# Changing a nanobody against a YCII-related protein

The target is a YCII-related domain-containing protein from Devosia sp.

Target sequence: MRWIAIFTNKVNTQKLREAHLQAHLEYFSAQTKITLAGSTTPHGSSASNGGVWVIKDASYEEALKICEDDPFFIAGLRQRIDLFEYKVAPKFENAV

Starting nanobody, numbered sequentially along the chain: EVKLVESGGGLVQPGGSLRLSCAASGSLSSFSNIGWYRQTPGKQRDLVADINIKGGIYYGDSVKGRFTISRDNTKNTVYLQMNSLKPEDTAVYYCYGHLRGGGDYWGQGTQVTVSS

Modelled complex:
Amino acid sequence: MRWIAIFTNKVNTQKLREAHLQAHLEYFSAQTKITLAGSTTPHGSSASNGGVWVIKDASYEEALKICEDDPFFIAGLRQRIDLFEYKVAPKFENAV
Amino acid sequence: EVKLVESGGGLVQPGGSLRLSCAASGSLSSFSNIGWYRQTPGKQRDLVADINIKGGIYYGDSVKGRFTISRDNTKNTVYLQMNSLKPEDTAVYYCYGHLRGGGDYWGQGTQVTVSS
Repeated sequence: MRWIAIFTNKVNTQKLREAHLQAHLEYFSAQTKITLAGSTTPHGSSASNGGVWVIKDASYEEALKICEDDPFFIAGLRQRIDLFEYKVAPKFENAV
Repeated sequence: EVKLVESGGGLVQPGGSLRLSCAASGSLSSFSNIGWYRQTPGKQRDLVADINIKGGIYYGDSVKGRFTISRDNTKNTVYLQMNSLKPEDTAVYYCYGHLRGGGDYWGQGTQVTVSS
């Protein structure tokens, strides 16, 4: 099963994010089931407000645990984790 | 059915203390985040403090050092200890919870008034 995880950060957490960024990068780089990872920034803003992961070959509970073990989540950066089953158009199956 | 019920609001003098409680209808382990927002008339709700399922705690800048969030898993209750209260803390305080994997729930709100 493929999942998309949409992360929303708490407001005014730039310093918290900077403090945990190294651990976050090391964590998701070690996750073989994460096939896409990136940060989001609202139009007109200089600060990240969250991120998106695509997770392959996982149950719902496994995908949720991958998200919750993230140093960013553990540190309290994430306001929300929205986890959806994600179906990819055939052309893009190998991209994510 | 998920329900969040606030209690402990009221009238208090500046410099005083107040403790808010948020009782959840089920296990606190169902929430990835649970905590408190507040709203003054004409403004949007502001995040005051929350605690996540891994024990991570966040405080808004205006309340750091004065407010303390905690939880009691045996009572399925989250607390907000508010010390050194100021008139600026006057607001409706809402319990807020985000369920693991999605879904947002709000309590009815409890009024806190810091009277000068």

All structures and outcomes here are computed predictions, and none has been checked by experiment.

## Round 1: D50→S + R100→K + D104→E

The binder's D50, in CDR2, forms a salt bridge with target K10. In CDR3, R100 pairs with target E68, rests on L64 and hydrogen-bonds to Y60 through its backbone, while D104 grazes target R80. Which direction does predicted binding move with these changes?

Result: Sharply downward. The complex has no reliable pose. Serine removes a charge pair, and lysine may not reproduce arginine's reach, but either loss could be responsible.

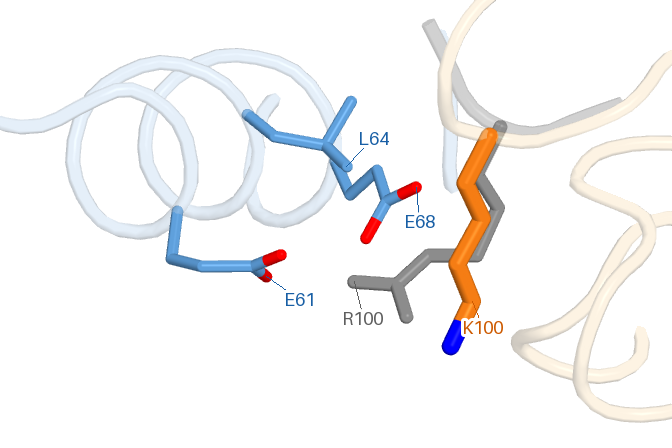
R100→K laid onto the earlier pose near target E61, L64 and E68, with the old side chain gray, the new one orange and target residues blue. Dashes in these pictures mark polar contacts in a single prediction; only those that persist from model to model count as bonds in the text.

## Round 2: N33→S + N52→S + Y96→Q

The binder's N33 (CDR1) hydrogen-bonds to the backbone of target R78 and Q79. N52 (CDR2) does likewise with target F73 and leans on it. Y96 (CDR3) skims target Q79 and R80. Hypothetically, would these changes make binding worse or better?

Result: Much worse, by prediction, with no dependable placement. Serine is probably too short to make the asparagines' backbone bonds.

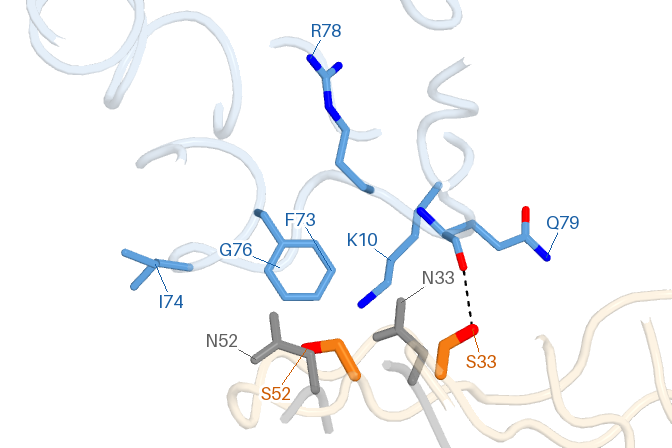
N33→S + N52→S, with target K10, F73, R78 and Q79.

## Round 3: R100→W + G102→E

In CDR3, R100 contacts target Y60, L64 and E68, and G102 lies lightly against target I81 and D82. Do these changes give better predicted affinity than the baseline has?

Result: No, far poorer. The binder's position becomes uncertain. Tryptophan cannot form the salt bridge to E68, and the new glutamate may repel D82.

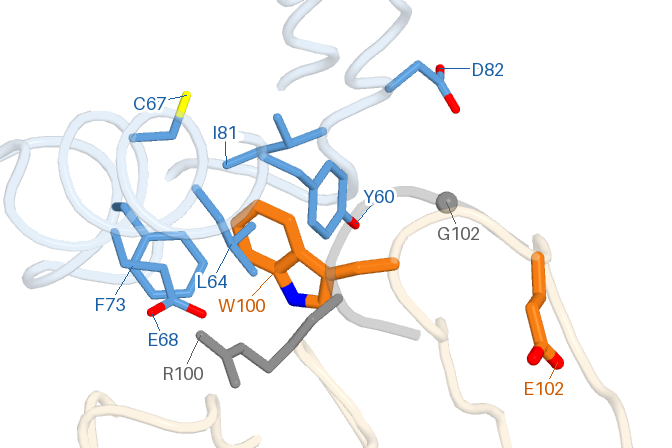
R100→W + G102→E, with target L64, E68, I81 and D82.

## Round 4: K54→W + R100→H

The binder's K54 (CDR2) lies against target E68, F73 and I74 and pairs with D69, though near the like-charged K65. R100 supplies the salt bridge to target E68. Is modelled complex formation favoured or disfavoured by these changes?

Result: Strongly disfavoured. No convincing arrangement emerges. Two positive charges leave an acidic patch together, which plausibly weakens its attraction.

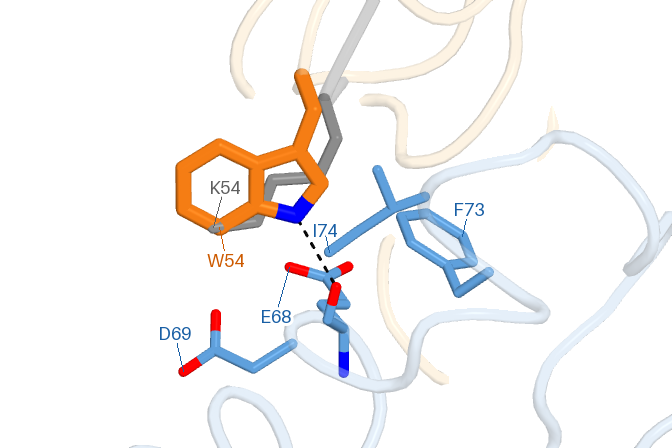
K54→W, with target E68, D69, F73 and I74.

## Round 5: D50→E + G101→P

The binder's D50 pairs with target K10, and G101 (CDR3) makes a backbone-to-backbone hydrogen bond with target L83. Which way does predicted binding move?

Result: Steeply downward, leaving no trustworthy pose. Glutamate keeps the charge but lengthens the side chain. Proline, which stiffens the loop and has no backbone NH, seems the likelier problem.

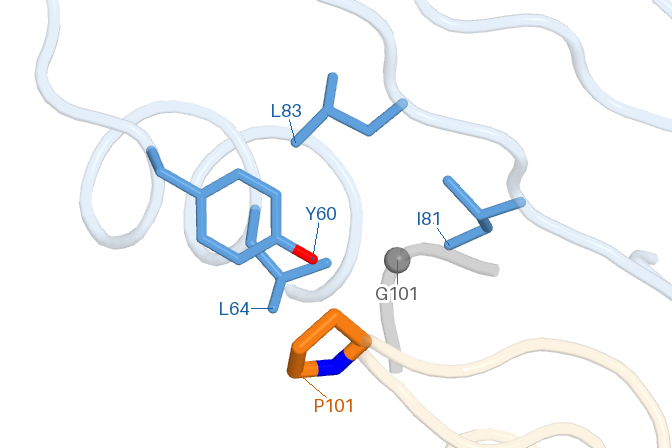
G101→P laid onto the earlier pose, with target Y60, L64, I81 and L83.

## Round 6: N33→L + G101→M

Both binder residues bond to the target's backbone, N33 at R78 and Q79, and G101 at L83. Would these changes be expected to make binding worse or better?

Result: Much worse. The docking is unresolved. Leucine's side chain cannot hydrogen-bond, and methionine may crowd the close approach that glycine allows.

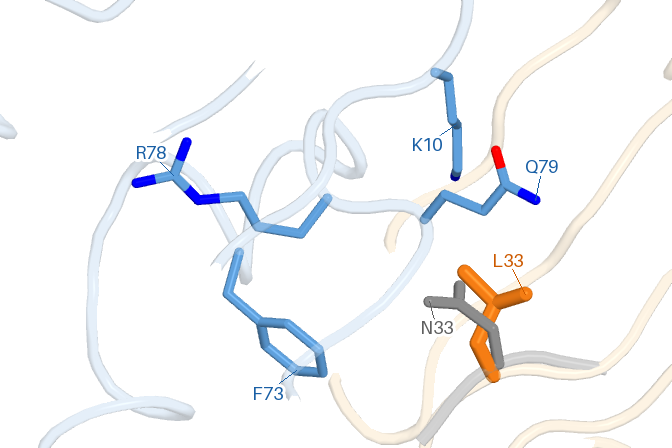
N33→L laid onto the earlier pose, with target K10, F73, R78 and Q79.

## Round 7: K54→H + G56→V

In CDR2, K54 touches target E68, F73 and I74, with its charge near both D69 and K65. G56 just brushes target I74. Is predicted affinity better than the baseline's?

Result: Yes, better, and this becomes the baseline. H54 stays against F73 and I74 and hydrogen-bonds to the backbone of E68. V56 skims I74, A75 and G76. The binder's N52 trades its packing on F73 for a bond to the I74 backbone. The new hydrogen bonds and relief from K65 may outweigh the lost D69 salt bridge.

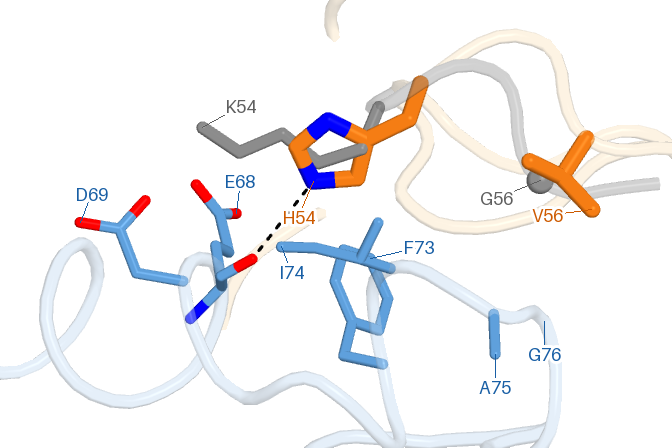
K54→H + G56→V, with target E68, D69, F73, I74 and G76.

## Round 8: I53→L + Y58→F + G103→R

In CDR2, I53 rests on target F73, while Y58 lies against target K10 and T13 and hydrogen-bonds to the V11 backbone. G103 (CDR3) grazes target D82. Do the changes favour or disfavour the modelled complex?

Result: They favour it, and all three carry forward. L53 touches E68 as well as F73. F58 loses the hydroxyl's bond but keeps K10 and T13 and reaches L16. R103 finds no lasting partner, so broader CDR2 packing is the more plausible explanation.

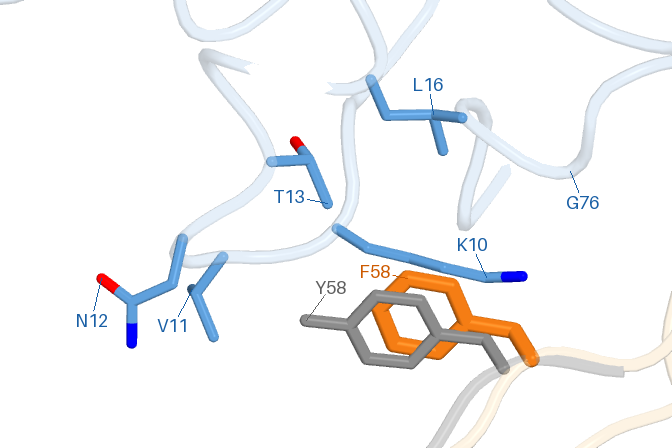
Y58→F, with target K10, V11, T13 and L16.

## Round 9: R100→I + G101→W

In this baseline, the binder's R100 pairs with target E61 and E68 and still contacts Y60 and L64. G101 lightly touches target Y60, L64 and I81 through L83. Where does predicted binding go?

Result: Far downward, with no settled pose. Isoleucine forfeits both salt bridges, and tryptophan probably needs more room than the site offers.

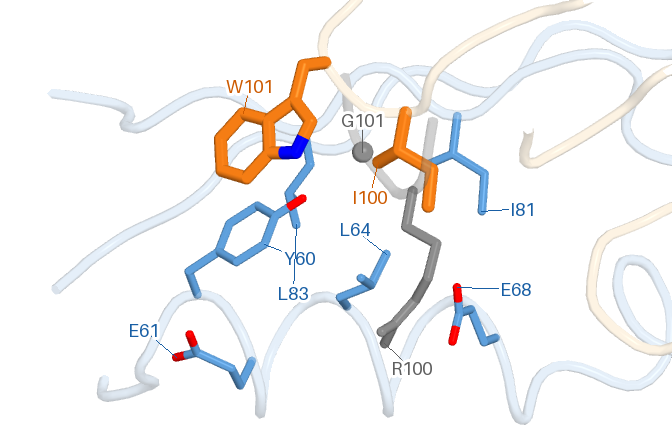
R100→I + G101→W, with target Y60, E61, L64, E68 and L83.

## Round 10: Y96→W + G102→S

Both CDR3 residues make only glancing contact, Y96 with target Q79 and G102 with target Y60, I81 and D82. Hypothetically, is the changed binder worse or better at binding?

Result: Better, by prediction, making it the new baseline. W96 presses against Q79, and the backbone of S102 hydrogen-bonds to R80. The larger ring may fill spare space while the small serine helps settle the loop, though their shares cannot be separated.

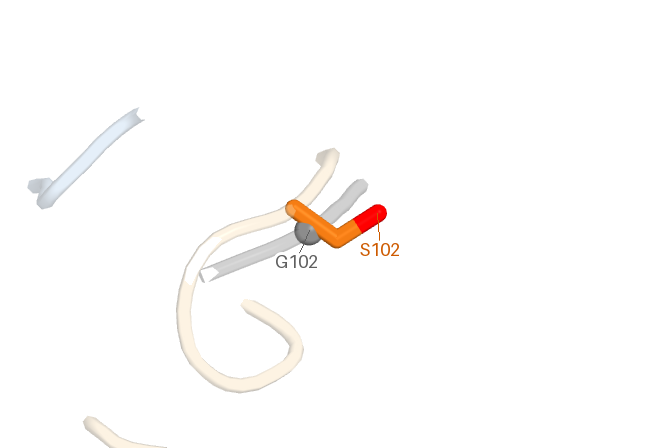
G102→S, with no target residue near enough to be drawn.

## Round 11: G101→T + D104→V

In this baseline, the binder's G101 bonds to the backbone of target L83, and D104 forms a salt bridge with target R80. Do these changes improve on the baseline's predicted affinity?

Result: No, it is far poorer. T101 only skims Y60, and V104 hardly meets R80. The binder's S102 takes over a bond to the L83 backbone, while H98 gains packing on I81 and R100 on E68. These gains apparently cannot offset the lost salt bridge and the altered fit at 101.

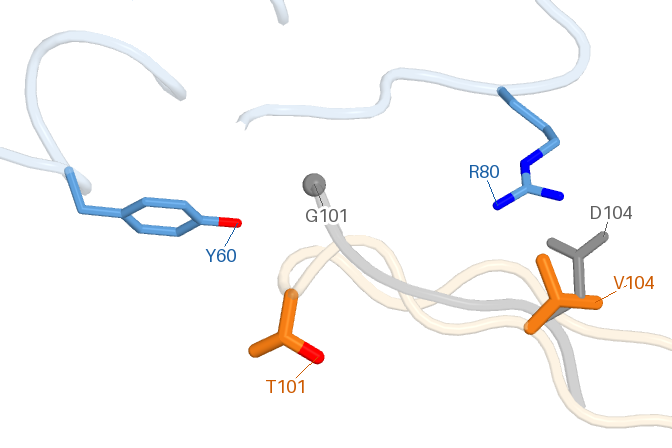
G101→T + D104→V, with the old binder laid onto the new pose near target Y60 and R80.

## Round 12: N52→P + L53→F

In CDR2, N52 hydrogen-bonds to the backbone of target F73 and I74, and L53 sits against target E68 and F73. Is predicted complex formation favoured or disfavoured?

Result: Heavily disfavoured. The binder cannot be placed with confidence. Proline removes the bonding amide, and phenylalanine may be too large for leucine's spot.

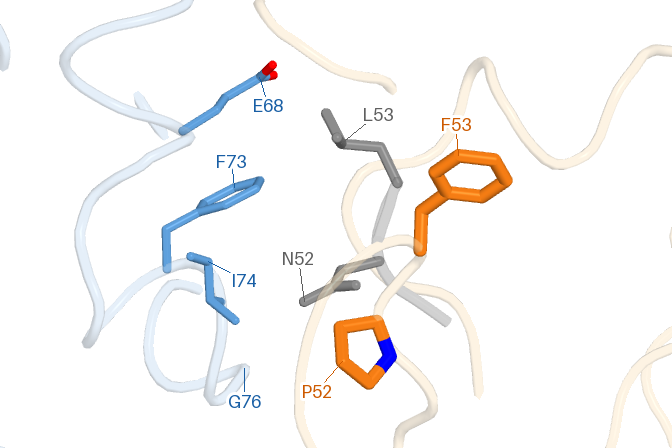
N52→P + L53→F, with target E68, F73, I74 and G76.

## Round 13: H98→Y + D104→R

In CDR3, H98 lies against target R80 and hydrogen-bonds to the I81 backbone. D104 pairs with that same R80. In which direction does modelled binding shift?

Result: Sharply downward, and no credible pose remains. Reversing the charge at 104 probably turns attraction into repulsion, and tyrosine may overshoot histidine's bonding position.

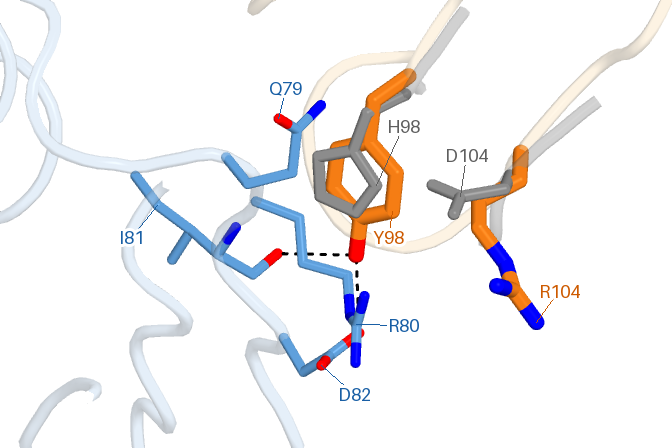
H98→Y + D104→R, with target Q79, R80, I81 and D82.

## Round 14: S32→W + N52→W

The binder's S32 (CDR1) touches target F73, and N52 bonds to the backbone of target F73 and I74. Would these changes be expected to worsen or improve binding?

Result: Worsen it greatly. W32 contacts L64, E68, F73 and I81 and hydrogen-bonds to E68. W52 keeps the F73 backbone bond and lies against F73, G76 and R78. However, the bond to I74 goes, the binder's N33 loses its bond to R78, and L53 and H54 lose their links to E68. The big rings seem to gain contact by displacing better-placed neighbours.

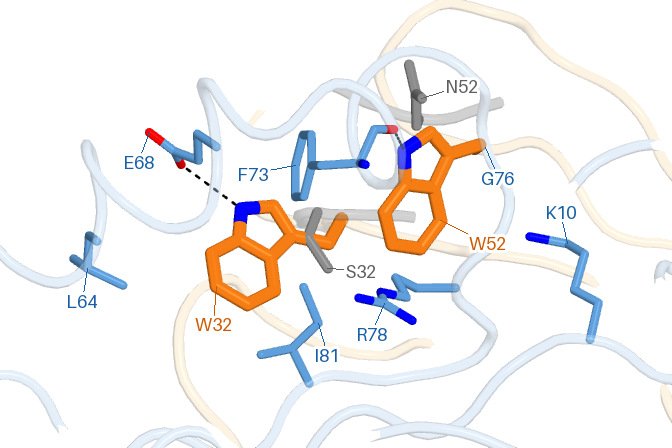
S32→W + N52→W, with target L64, E68, F73, G76, R78 and I81.

## Round 15: L53→N + H98→D

The binder's L53 rests on target E68 and F73, while H98 contacts target R80 and the I81 backbone. Does the variant have better predicted affinity than the baseline?

Result: No, much poorer. N53 hydrogen-bonds to E68 and still touches F73, and D98 keeps histidine's partners. The binder's S32 even gains a bond to E68, and N52 regains packing on F73. The contacts do not explain the drop, although burying more polar groups could be costly.

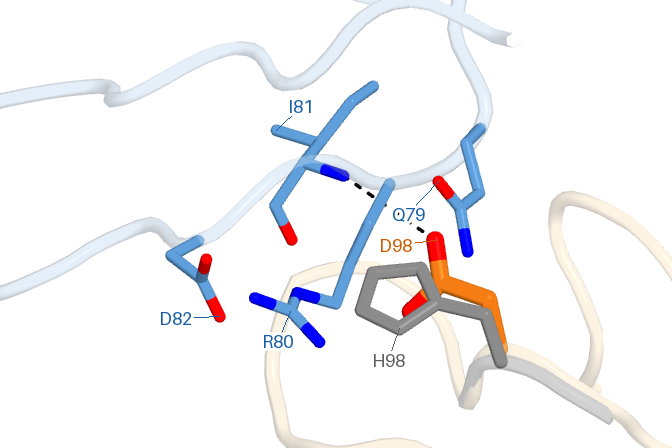
H98→D, with target Q79, R80, I81 and D82.

## Round 16: G101→V + S102→E

These CDR3 residues hydrogen-bond through their backbones, G101 to target L83 and S102 to target R80. Do the changes favour or disfavour the computed complex?

Result: They strongly disfavour it, and its geometry is left in doubt. Branched valine may prevent the loop from adopting glycine's shape, while glutamate brings negative charge near target D82.

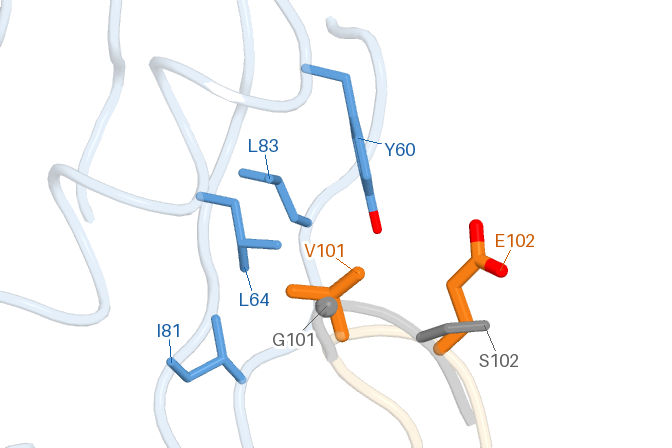
G101→V + S102→E, with target Y60, L64, I81 and L83.

## Round 17: N52→M + F58→W + H98→E

The binder's N52 bonds to the backbone of target F73 and I74, F58 lies against target K10 and T13, and H98 contacts target R80 and I81. Which way does predicted binding move?

Result: Far downward, without a reliable pose. Methionine lacks asparagine's amide, but the larger ring at 58 or the acid at 98 could also be responsible.

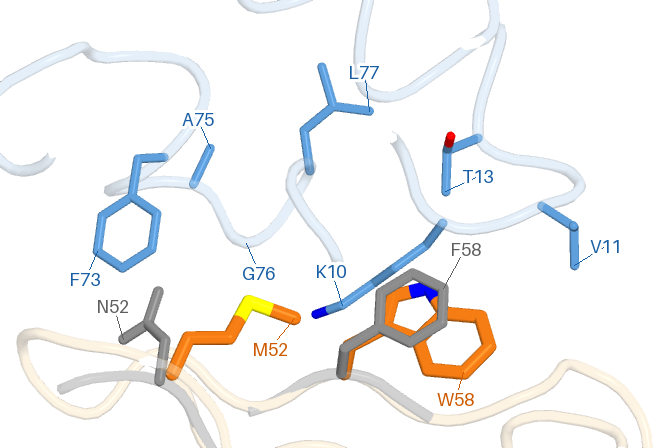
N52→M + F58→W laid onto the earlier pose, with target K10, T13, F73 and G76.

## Round 18: N52→G + G101→H

The binder's N52 holds the target's backbone at F73 and I74, and G101 holds it at L83. Hypothetically, would binding be worse or better after these changes?

Result: Much worse, by prediction, with no clear docking position. Glycine strips away the bonding side chain at 52, while histidine adds bulk where space appears scarce.

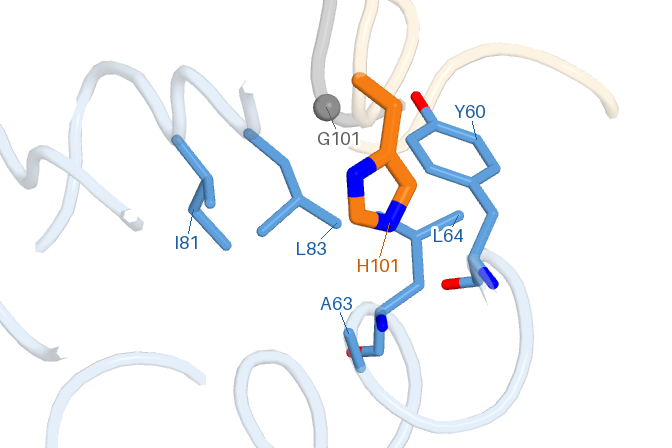
G101→H laid onto the earlier pose, with target Y60, L64, I81 and L83.

## Round 19: N33→Q + N52→P

The binder's N33 bonds to the backbone of target R78 and Q79, and N52 to that of target F73 and I74. Is predicted affinity better than the baseline's?

Result: No, far poorer. The binder shifts position. Q33 bonds to K10 and the R78 backbone, and P52 rests on G76. The binder's L47, F58 and D61 gain contacts with target Q79, V11 and N12 respectively, but L53 leaves E68 and F73, and H54 loses its E68 bond. The two asparagines probably help hold the binder in register.

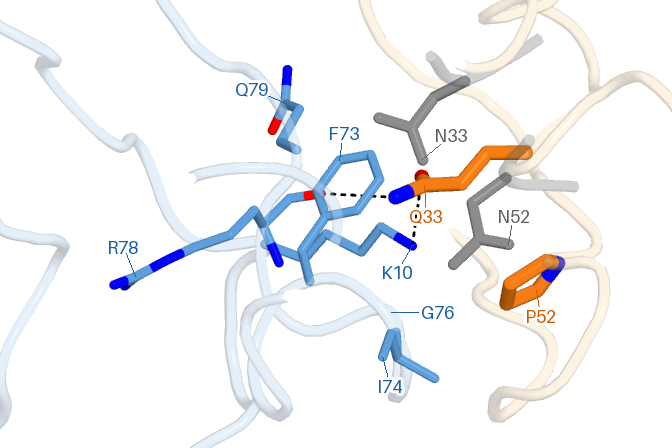
N33→Q + N52→P, with target K10, F73, G76, R78 and Q79.

## What this target wants from a binder

The best design comes from round 10 and carries I53→L + K54→H + G56→V + Y58→F + Y96→W + G102→S + G103→R. It is predicted to bind far better than the start, with a confidently modelled interface.

Final sequence: EVKLVESGGGLVQPGGSLRLSCAASGSLSSFSNIGWYRQTPGKQRDLVADINLHGVIFYGDSVKGRFTISRDNTKNTVYLQMNSLKPEDTAVYYCWGHLRGSRDYWGQGTQVTVSS

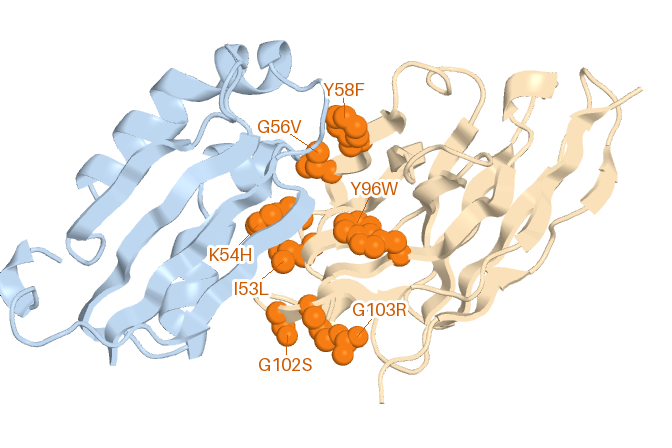
The final complex, with the target pale blue, the binder pale orange and side chains that differ from the start as orange spheres.

Every round combines changes, so preferences at single positions are inferences. The predictions favour a binder that hydrogen-bonds to the target's exposed backbone: N33 to R78 and Q79, N52 to F73 and I74, H98 to I81, and a compact G101 to L83. They also favour matched charges, with the binder's D50 facing target K10, R100 facing E68 and D104 facing R80.

Around this core, the predicted gains come with closer packing. The binder's small S32, aliphatic L53 and ring-bearing H54 gather around target F73. Its aromatic F58 covers target K10 and T13, W96 meets Q79, and a small S102 bonds to R80 through its backbone. Framework residues Y37 and L47, never varied, contact target Q79 and K10.

The predictions argue against replacing N33, N52, H98 or R100, adding any side chain at 101, disturbing the salt bridges, or placing glutamate at 102. They also discourage adding bulk near target F73 at the expense of existing hydrogen bonds.